Mutating a nanobody against a Thermocladium MJ1316 domain

The target is an MJ1316 RNA cyclic group end recognition domain-containing protein from Thermocladium, or possibly one domain of it. The binder is a 118-residue nanobody.

Target sequence: MVTIREVLNKLKWTGAAGDFEVTYVSRGAPNDEVTIQASSILELLHDGFVVEMEGSRTYIPYHRVVLIRSKSGEVLLDRRRR

Starting nanobody: QVQLVESGGGLVQAGGSLRLSCAASGSTFSIDVLGWYRQAPGKERELVAAIFISLNFIYYADSVKGRFTISRDNAKNTVYLQMNSLKPEDTAVYYCAADLEGEDELYWGQGTQVTVSS

Predicted structure:
Amino acid sequence: MVTIREVLNKLKWTGAAGDFEVTYVSRGAPNDEVTIQASSILELLHDGFVVEMEGSRTYIPYHRVVLIRSKSGEVLLDRRRR
Amino acid sequence: QVQLVESGGGLVQAGGSLRLSCAASGSTFSIDVLGWYRQAPGKERELVAAIFISLNFIYYADSVKGRFTISRDNAKNTVYLQMNSLKPEDTAVYYCAADLEGEDELYWGQGTQVTVSS
Repeated sequence: MVTIREVLNKLKWTGAAGDFEVTYVSRGAPNDEVTIQASSILELLHDGFVVEMEGSRTYIPYHRVVLIRSKSGEVLLDRRRR
Repeated sequence: QVQLVESGGGLVQAGGSLRLSCAASGSTFSIDVLGWYRQAPGKERELVAAIFISLNFIYYADSVKGRFTISRDNAKNTVYLQMNSLKPEDTAVYYCAADLEGEDELYWGQGTQVTVSS
């Protein structure tokens, strides 16, 4: 089983992160989801990651992540389908 | 330690093909990513194609999709890059790279020059 942290870490240090997007649940956002570029992640911590959004830093727990996909549509992880 | 040795580079006319090979040796049992990067003069090194073994995923940069194919010979710890329909903008030094499971760094080959003439 490959964890969200393991996927994101692999994309970051291999240089592939700029071609991938991460979608997570965020109450109040359109459709209660937010999509960011994986390259916007500033720090990967044990239980979540820090992302820079509009000049501020936001902590997102890994369990909120529902989708990791390439910009061309290839899906690495999809937790919506069940 | 892992050592990576590239071969197969050279000079080719636009529209032509080349096949690059990268042989991995040493402590290869933990290899989790095998891939190809390239660096043109004055540009940053970029990921071209990679096999993400545990993720069961093959990555291609948009600029090479449909033209390049990465493959692996599991018995020999060898990765290949078949480059078809080559363009002058594919001219670069091509580097093989490997990641070992549990590590946050890449092991690099010495590079092989690919030159595509118009």

The site on the target includes helical residues Val7, Asn9, Lys10, Leu11, Trp13 and Thr14, strand residues Phe20 and Leu76, and loop residues Val2, Gly15, Ala16, Asp19 and Ser72. The nanobody meets it with its binding loops, CDR1 to CDR3, and part of its framework. Numbering runs sequentially along each chain and follows no antibody scheme.

All structures and outcomes here are model predictions, so experiments might show something different. Each round mutates the baseline, the best design so far, and is compared with it. Mutations are always in the nanobody.

Round 1. What is Leu106Gln, in CDR3, predicted to do to affinity? Result: It reduces it sharply, and the mutation is dropped. Leu106 only grazes the target's Trp13, yet with glutamine there is no reliable pose for the complex. A polar amide may be a poor neighbour for the tryptophan ring, though so light a contact hardly explains so large an effect.

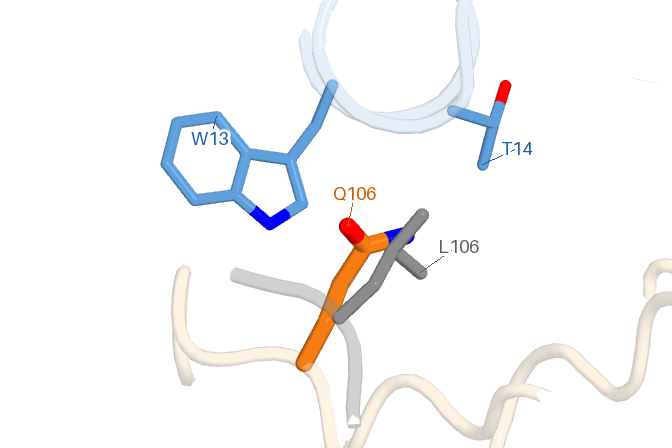
Leu106Gln beside the target's Trp13 and Thr14, with the old side chain gray, the new one orange and target residues blue. Each close-up shows one of several predicted models, with close polar atoms joined by dashes; some don't hold up in repeat predictions, and the text doesn't count them.

Round 2. Does Asp99Ala, in CDR3, improve predicted binding, or is it a liability? Result: It improves it greatly and becomes the baseline. Asp99 forms a salt bridge with the target's Lys10, whereas alanine rests against Trp13. Lys10 keeps its salt bridge to the nanobody's Asp32 and gains a hydrogen bond from Ser54 and packing from Leu55. A small nonpolar group probably suits the spot beside Trp13 better than a carboxylate, which is costly to strip of water.

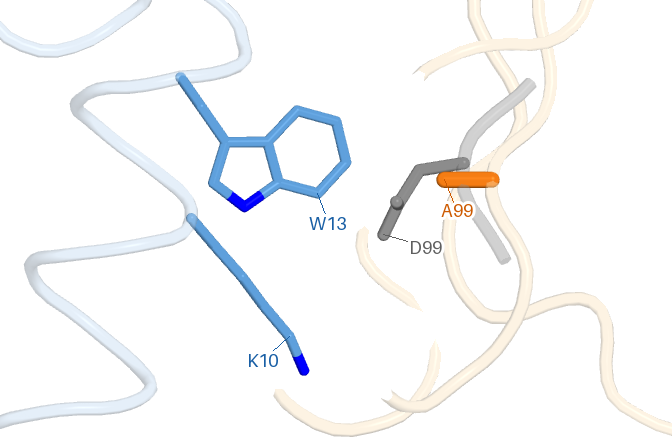
Asp99Ala with the target's Lys10 and Trp13.

Round 3. Do Val33Ile in CDR1 and Tyr59Glu in CDR2 together make the modelled association less stable? Result: Yes, and the pair is set aside. Val33 just brushes the target's Trp13, while isoleucine packs against both Lys10 and Trp13. Tyr59 lies against the target's Ala16, Asp19 and Phe20 and hydrogen-bonds to Asp19. Glutamate loses that bond and the Phe20 contact, and puts a negative charge near Asp19. Hydrogen bonds from the nanobody's Lys65 to Ser72 and Asp104 to Trp13 also disappear. Charge repulsion is a plausible cause, but this round cannot separate the mutations.

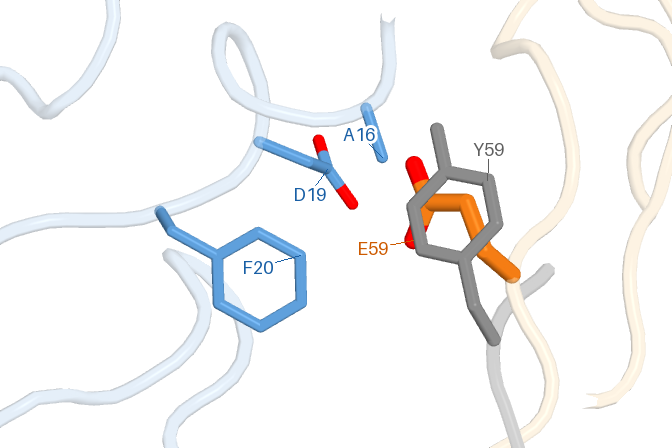
Tyr59Glu with the target's Ala16, Asp19 and Phe20.

Round 4. Following Leu106Ile, how does the nanobody's predicted binding compare with the baseline's? Result: It is much worse, so leucine stays. Both side chains pack against the target's Trp13, and the hydrogen bond from the nanobody's Lys65 to the target's Ser72 is lost. These contacts do little to explain the drop. Isoleucine branches nearer the backbone, so shape may matter here as well as hydrophobicity.

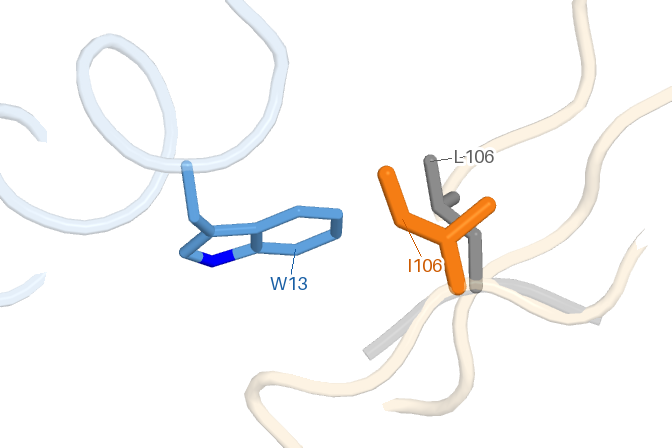
Leu106Ile next to the target's Trp13.

Round 5. Are Asp32Glu in CDR1 and Asp104Phe in CDR3 expected to make the nanobody a less effective binder? Result: Yes, far less effective, and neither is kept. In the baseline, Asp32 pairs with the target's Lys10, while Asp104 hydrogen-bonds to Asn9 and Trp13 and packs against the latter. The variant has no dependable pose. Glutamate lengthens the reach of the charge, and phenylalanine adds bulk and cannot make those hydrogen bonds, so either could be responsible.

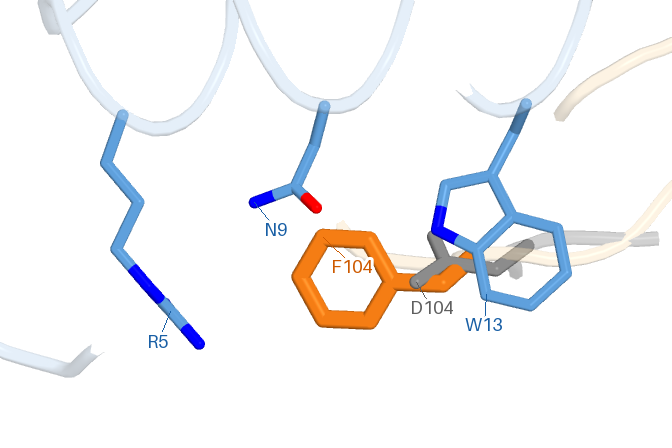
Asp104Phe with the target's Arg5, Asn9 and Trp13.

Round 6. Does the variant with Phe57Leu in CDR2 and Leu106Phe in CDR3 retain, exceed or fall short of the baseline's predicted binding? Result: It exceeds it, and both mutations carry forward. Leu57 touches the same target residues as phenylalanine: Phe20, Glu74 and Leu76. Phe106 keeps the Trp13 contact and extends to Thr14. The gain comes despite lost hydrogen bonds from the nanobody's Lys65 to Ser72 and Asp104 to Trp13. A flat ring may cover this part of the helix better, but neither mutation is tested alone.

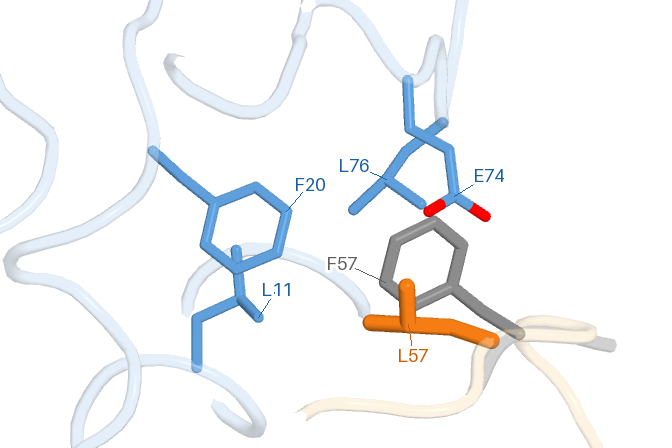
Phe57Leu among the target's Leu11, Phe20, Glu74 and Leu76.

Round 7. What does Tyr59Arg do to computed affinity? Result: It lowers it steeply and is discarded. Arginine makes a salt bridge with the target's Asp19, but gives up tyrosine's packing against Ala16, Asp19 and Phe20, and the nanobody adopts a different pose. A complementary charge apparently cannot replace the fit of the ring.

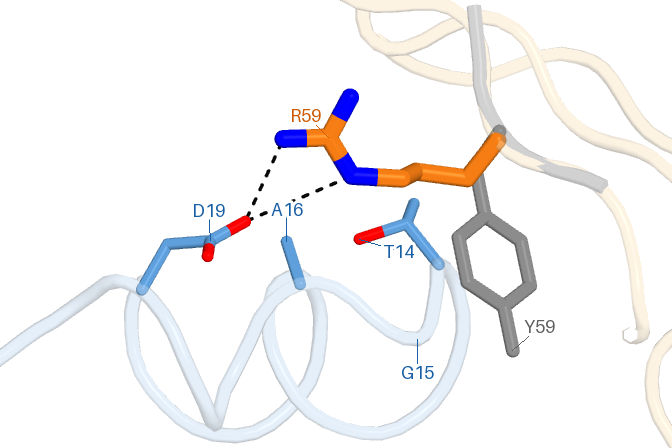
Tyr59Arg with the target's Thr14, Gly15, Ala16 and Asp19, the old binder laid onto the new pose.

Round 8. Is Ala99Tyr predicted to help binding, or is it a liability? Result: It is a serious liability, so alanine stays. Tyrosine still packs against the target's Trp13 and adds a hydrogen bond to Asn9. The nanobody's Val33 now reaches Thr14, and its Glu101 forms a salt bridge with Lys10 but also nears the like-charged Glu6. The large ring may force CDR3 into a less favorable arrangement, despite the added contacts.

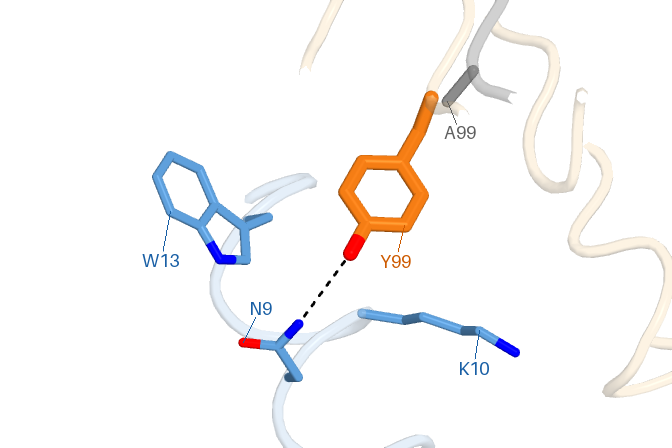
Ala99Tyr with the target's Asn9, Lys10 and Trp13.

Round 9. Does Val33Ile on its own destabilize the modelled association? Result: No, the association becomes more stable, and this is the new baseline. Val33 has no consistent contact with the target, while isoleucine, one carbon larger, packs against Trp13 and probably fills a small gap. This points to Tyr59Glu as the problem in round 3, although the baseline has since changed.

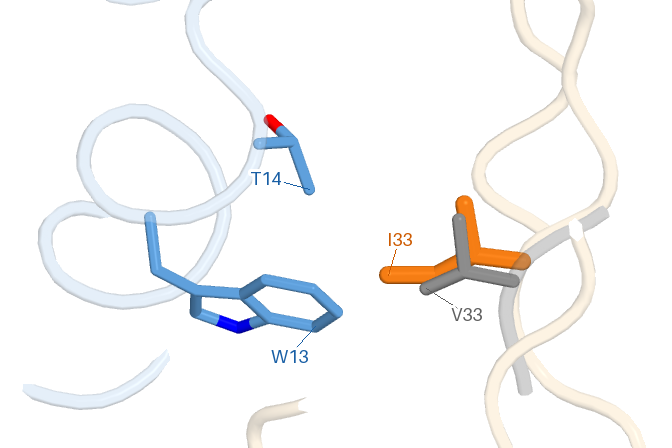
Val33Ile near the target's Trp13 and Thr14.

Round 10. With Asp104Ser and Glu105Tyr, both in CDR3, how does predicted binding compare with the baseline's? Result: It is comparable, and the baseline stands. Serine, like aspartate, hydrogen-bonds to the target's Asn9 and packs against Trp13. Residue 105 only skims Trp13 as either glutamate or tyrosine, so the interface changes little.

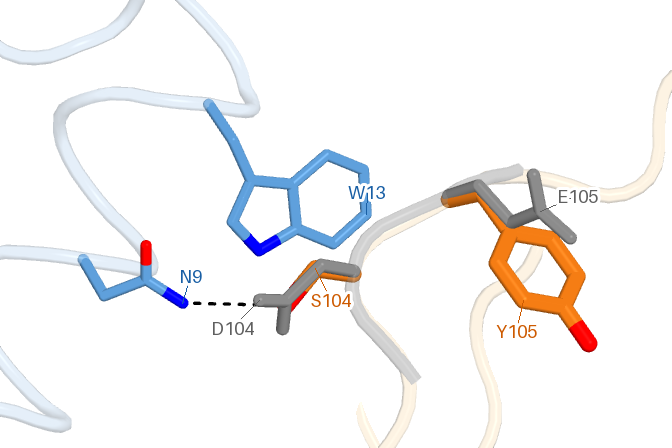
Asp104Ser and Glu105Tyr with the target's Asn9 and Trp13.

Round 11. Do Leu57Tyr and Asp104Pro make the nanobody less effective at binding in the model? Result: Yes, and both are dropped. Tyr57 keeps leucine's contacts with the target's Phe20 and Leu76, and adds packing and a hydrogen bond with Glu74. Pro104 still touches Trp13 but loses the hydrogen bond to Asn9. The nanobody's Ile33 and Leu47 pick up Thr14, while Ile33 and Ala99 leave Trp13 and Leu55 leaves Val7. Looser packing around Trp13 may outweigh the new bond, but neither mutation can be singled out.

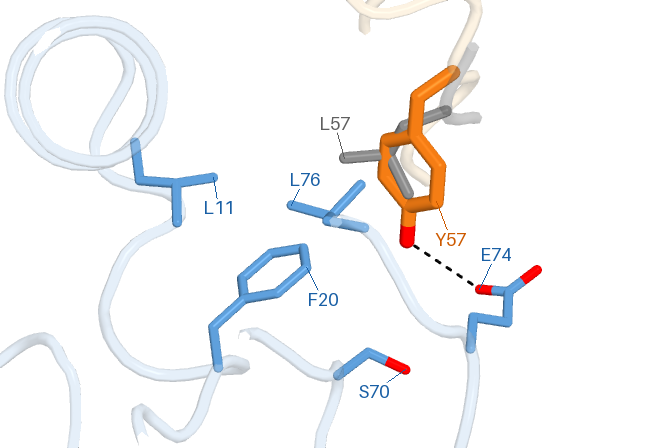
Leu57Tyr with the target's Leu11, Phe20, Ser70, Glu74 and Leu76.

Round 12. Does Asp104Ser alone retain, exceed or fall short of the baseline's computed binding? Result: It retains it and is not adopted. The hydrogen bond to the target's Asn9 and the packing against Trp13 both persist. This position seems not to need a negative charge, as a small polar group does the same job.

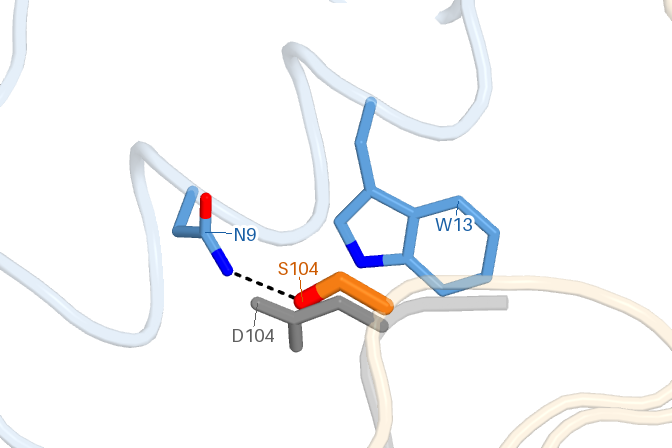
Asp104Ser beside the target's Asn9 and Trp13.

Round 13. What are Leu55Phe and Tyr59Met, both in CDR2, expected to do to affinity? Result: They reduce it greatly and are not kept. In the baseline, Leu55 nestles against the target's Val2, Val7 and Lys10, and Tyr59 covers Ala16, Asp19 and Phe20. The variant yields no trustworthy pose. Phenylalanine may crowd leucine's niche, and methionine lacks tyrosine's ring and hydroxyl, but their separate effects are unknown.

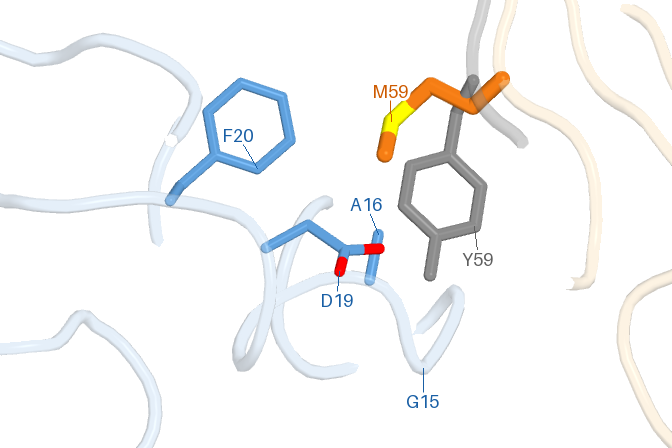
Tyr59Met with the target's Gly15, Ala16, Asp19 and Phe20.

Round 14. Does Glu105Tyr alone improve predicted binding, or is it a liability? Result: Neither; it is neutral, and glutamate stays. Both side chains make only glancing contact with the target's Trp13. An aromatic ring presumably adds little where it cannot lie against a partner.

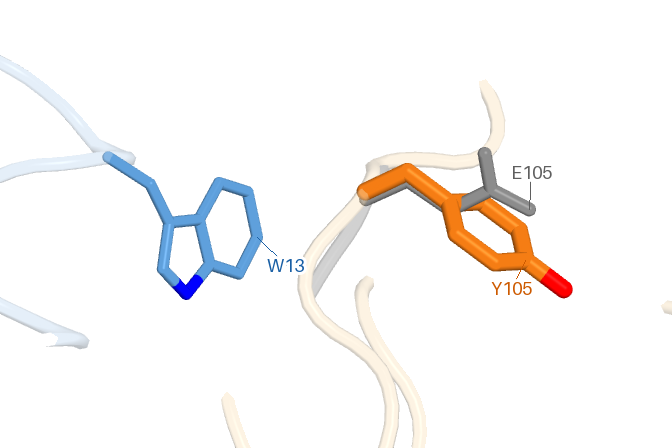
Glu105Tyr near the target's Trp13.

Round 15. Does Tyr59Arg, made on the baseline that now carries Ile33, leave the modelled association less stable? Result: Yes, much less, so tyrosine stays. Arginine again trades tyrosine's packing and hydrogen bond for a salt bridge with the target's Asp19, and the pose shifts. The nanobody's Ile33 slips from Trp13 to Thr14, Ala50 meets Thr14, and Leu47 loses Ala16. Its Tyr37 moves its hydrogen bond from the backbone of Thr14 to that of Trp13. Tyr59 appears to help hold the whole interface in register.

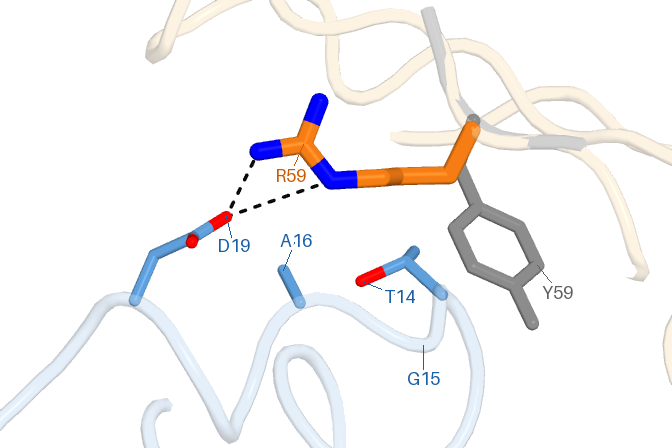
Tyr59Arg with the target's Thr14, Gly15, Ala16 and Asp19, the old binder superposed on the new pose.

Round 16. After Tyr59Asn, how is the nanobody predicted to bind relative to the baseline? Result: Far worse, and the mutation is discarded. Asparagine hydrogen-bonds to the target's backbone at Thr14 and Gly15, abandoning tyrosine's contacts with Ala16, Asp19 and Phe20. The pose slides much as in round 15: the nanobody's Ile33 moves to Thr14, Leu47 leaves Ala16, and Tyr37 switches to Trp13, now packing against it too. Every replacement tried at position 59 loses both the Phe20 contact and the ring, or gives no reliable pose, suggesting that tyrosine's shape is what fits.

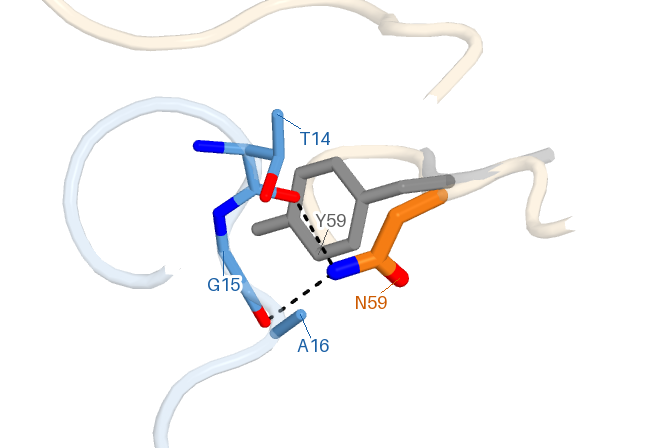
Tyr59Asn with the target's Thr14, Gly15 and Ala16, the old binder laid onto the new pose.

Round 17. Is Glu103Met, in CDR3, expected to make the nanobody less effective at binding? Result: No, it is about equally effective, and the baseline is unchanged. Glutamate and methionine both have only marginal contact with the target's Trp13, so removing the charge probably matters little.

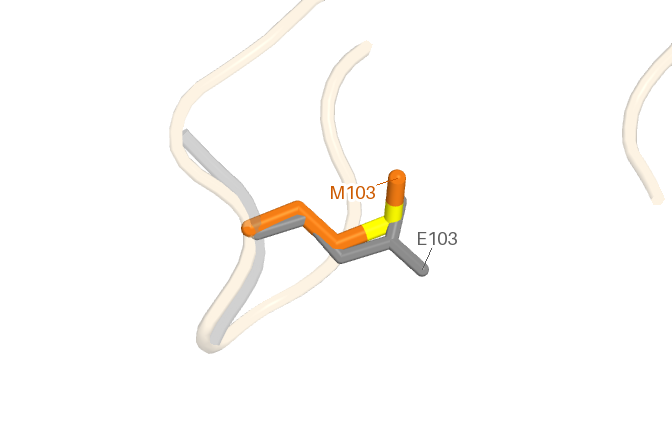
Glu103Met, with no target residue close enough to be drawn.

Round 18. Does Glu103Leu retain, exceed or fall short of the baseline's predicted binding? Result: It retains it and is not carried forward. Leucine, like glutamate, sits at the fringe of the target's Trp13. As with methionine, there seems to be little surface within reach for a hydrophobic group to bury.

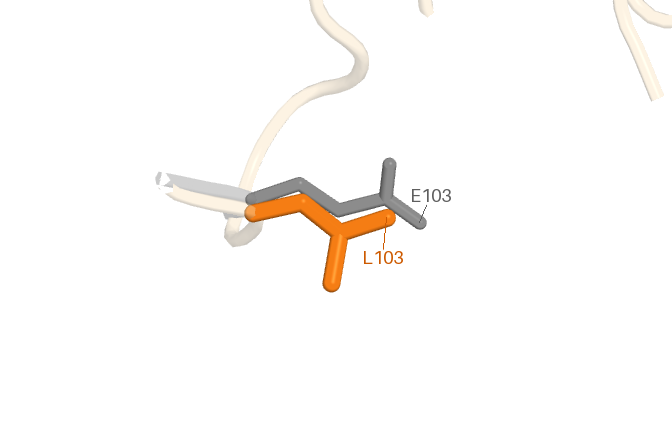
Glu103Leu, with no target residue near enough to appear.

The best design overall is the one from round 9, carrying Val33Ile, Phe57Leu, Asp99Ala and Leu106Phe. It is predicted to bind far better than the starting nanobody, and its interface is modelled with confidence, although the nanobody's Asp62 lies near the target's like-charged Asp19.

Final nanobody: QVQLVESGGGLVQAGGSLRLSCAASGSTFSIDILGWYRQAPGKERELVAAIFISLNLIYYADSVKGRFTISRDNAKNTVYLQMNSLKPEDTAVYYCAAALEGEDEFYWGQGTQVTVSS

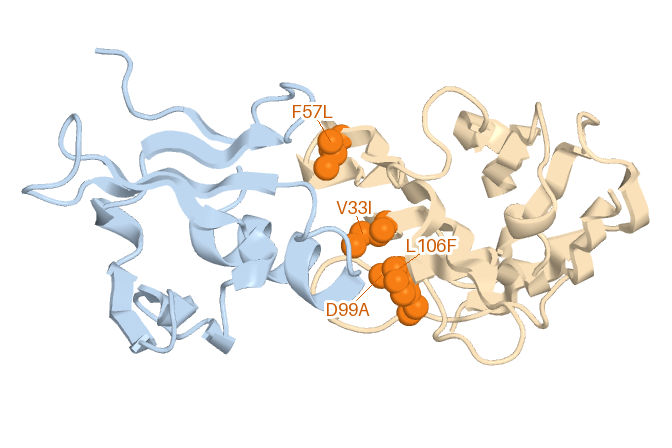
The whole final complex, with the target pale blue, the binder pale orange and the side chains that differ from the start shown as orange spheres.

What does this target want from a binder? The predictions favor well-fitted nonpolar packing around its Trp13: a small alanine at nanobody position 99, isoleucine at 33 and phenylalanine at 106, the last supported only together with Leu57. At 104 they accept a small polar residue, aspartate or serine, that hydrogen-bonds to the target's Asn9. Above all, they favor keeping tyrosine at 59, lying across the target's Ala16, Asp19 and Phe20 and hydrogen-bonding to Asp19.

In the favored design, the target's Lys10 is held by the nanobody's Asp32, Phe52, Ser54 and Leu55. Leu55 also covers the target's Val2 and Val7, and Leu57 covers Phe20 and Leu76. From the framework, Tyr37 bonds to the backbone of the target's Thr14 and Leu47 rests on Ala16. Positions 103 and 105 tolerate the changes tried but offer no predicted gain.

The predictions argue against aspartate or a bulky ring at 99, glutamine or isoleucine at 106, and replacing Tyr59, even with a charge complementary to Asp19. Phenylalanine or proline at 104, Glu32, Phe55 and Tyr57 deserve caution, though each fares poorly only as part of a pair. Here, a new salt bridge or hydrogen bond is not expected to pay for disturbed packing.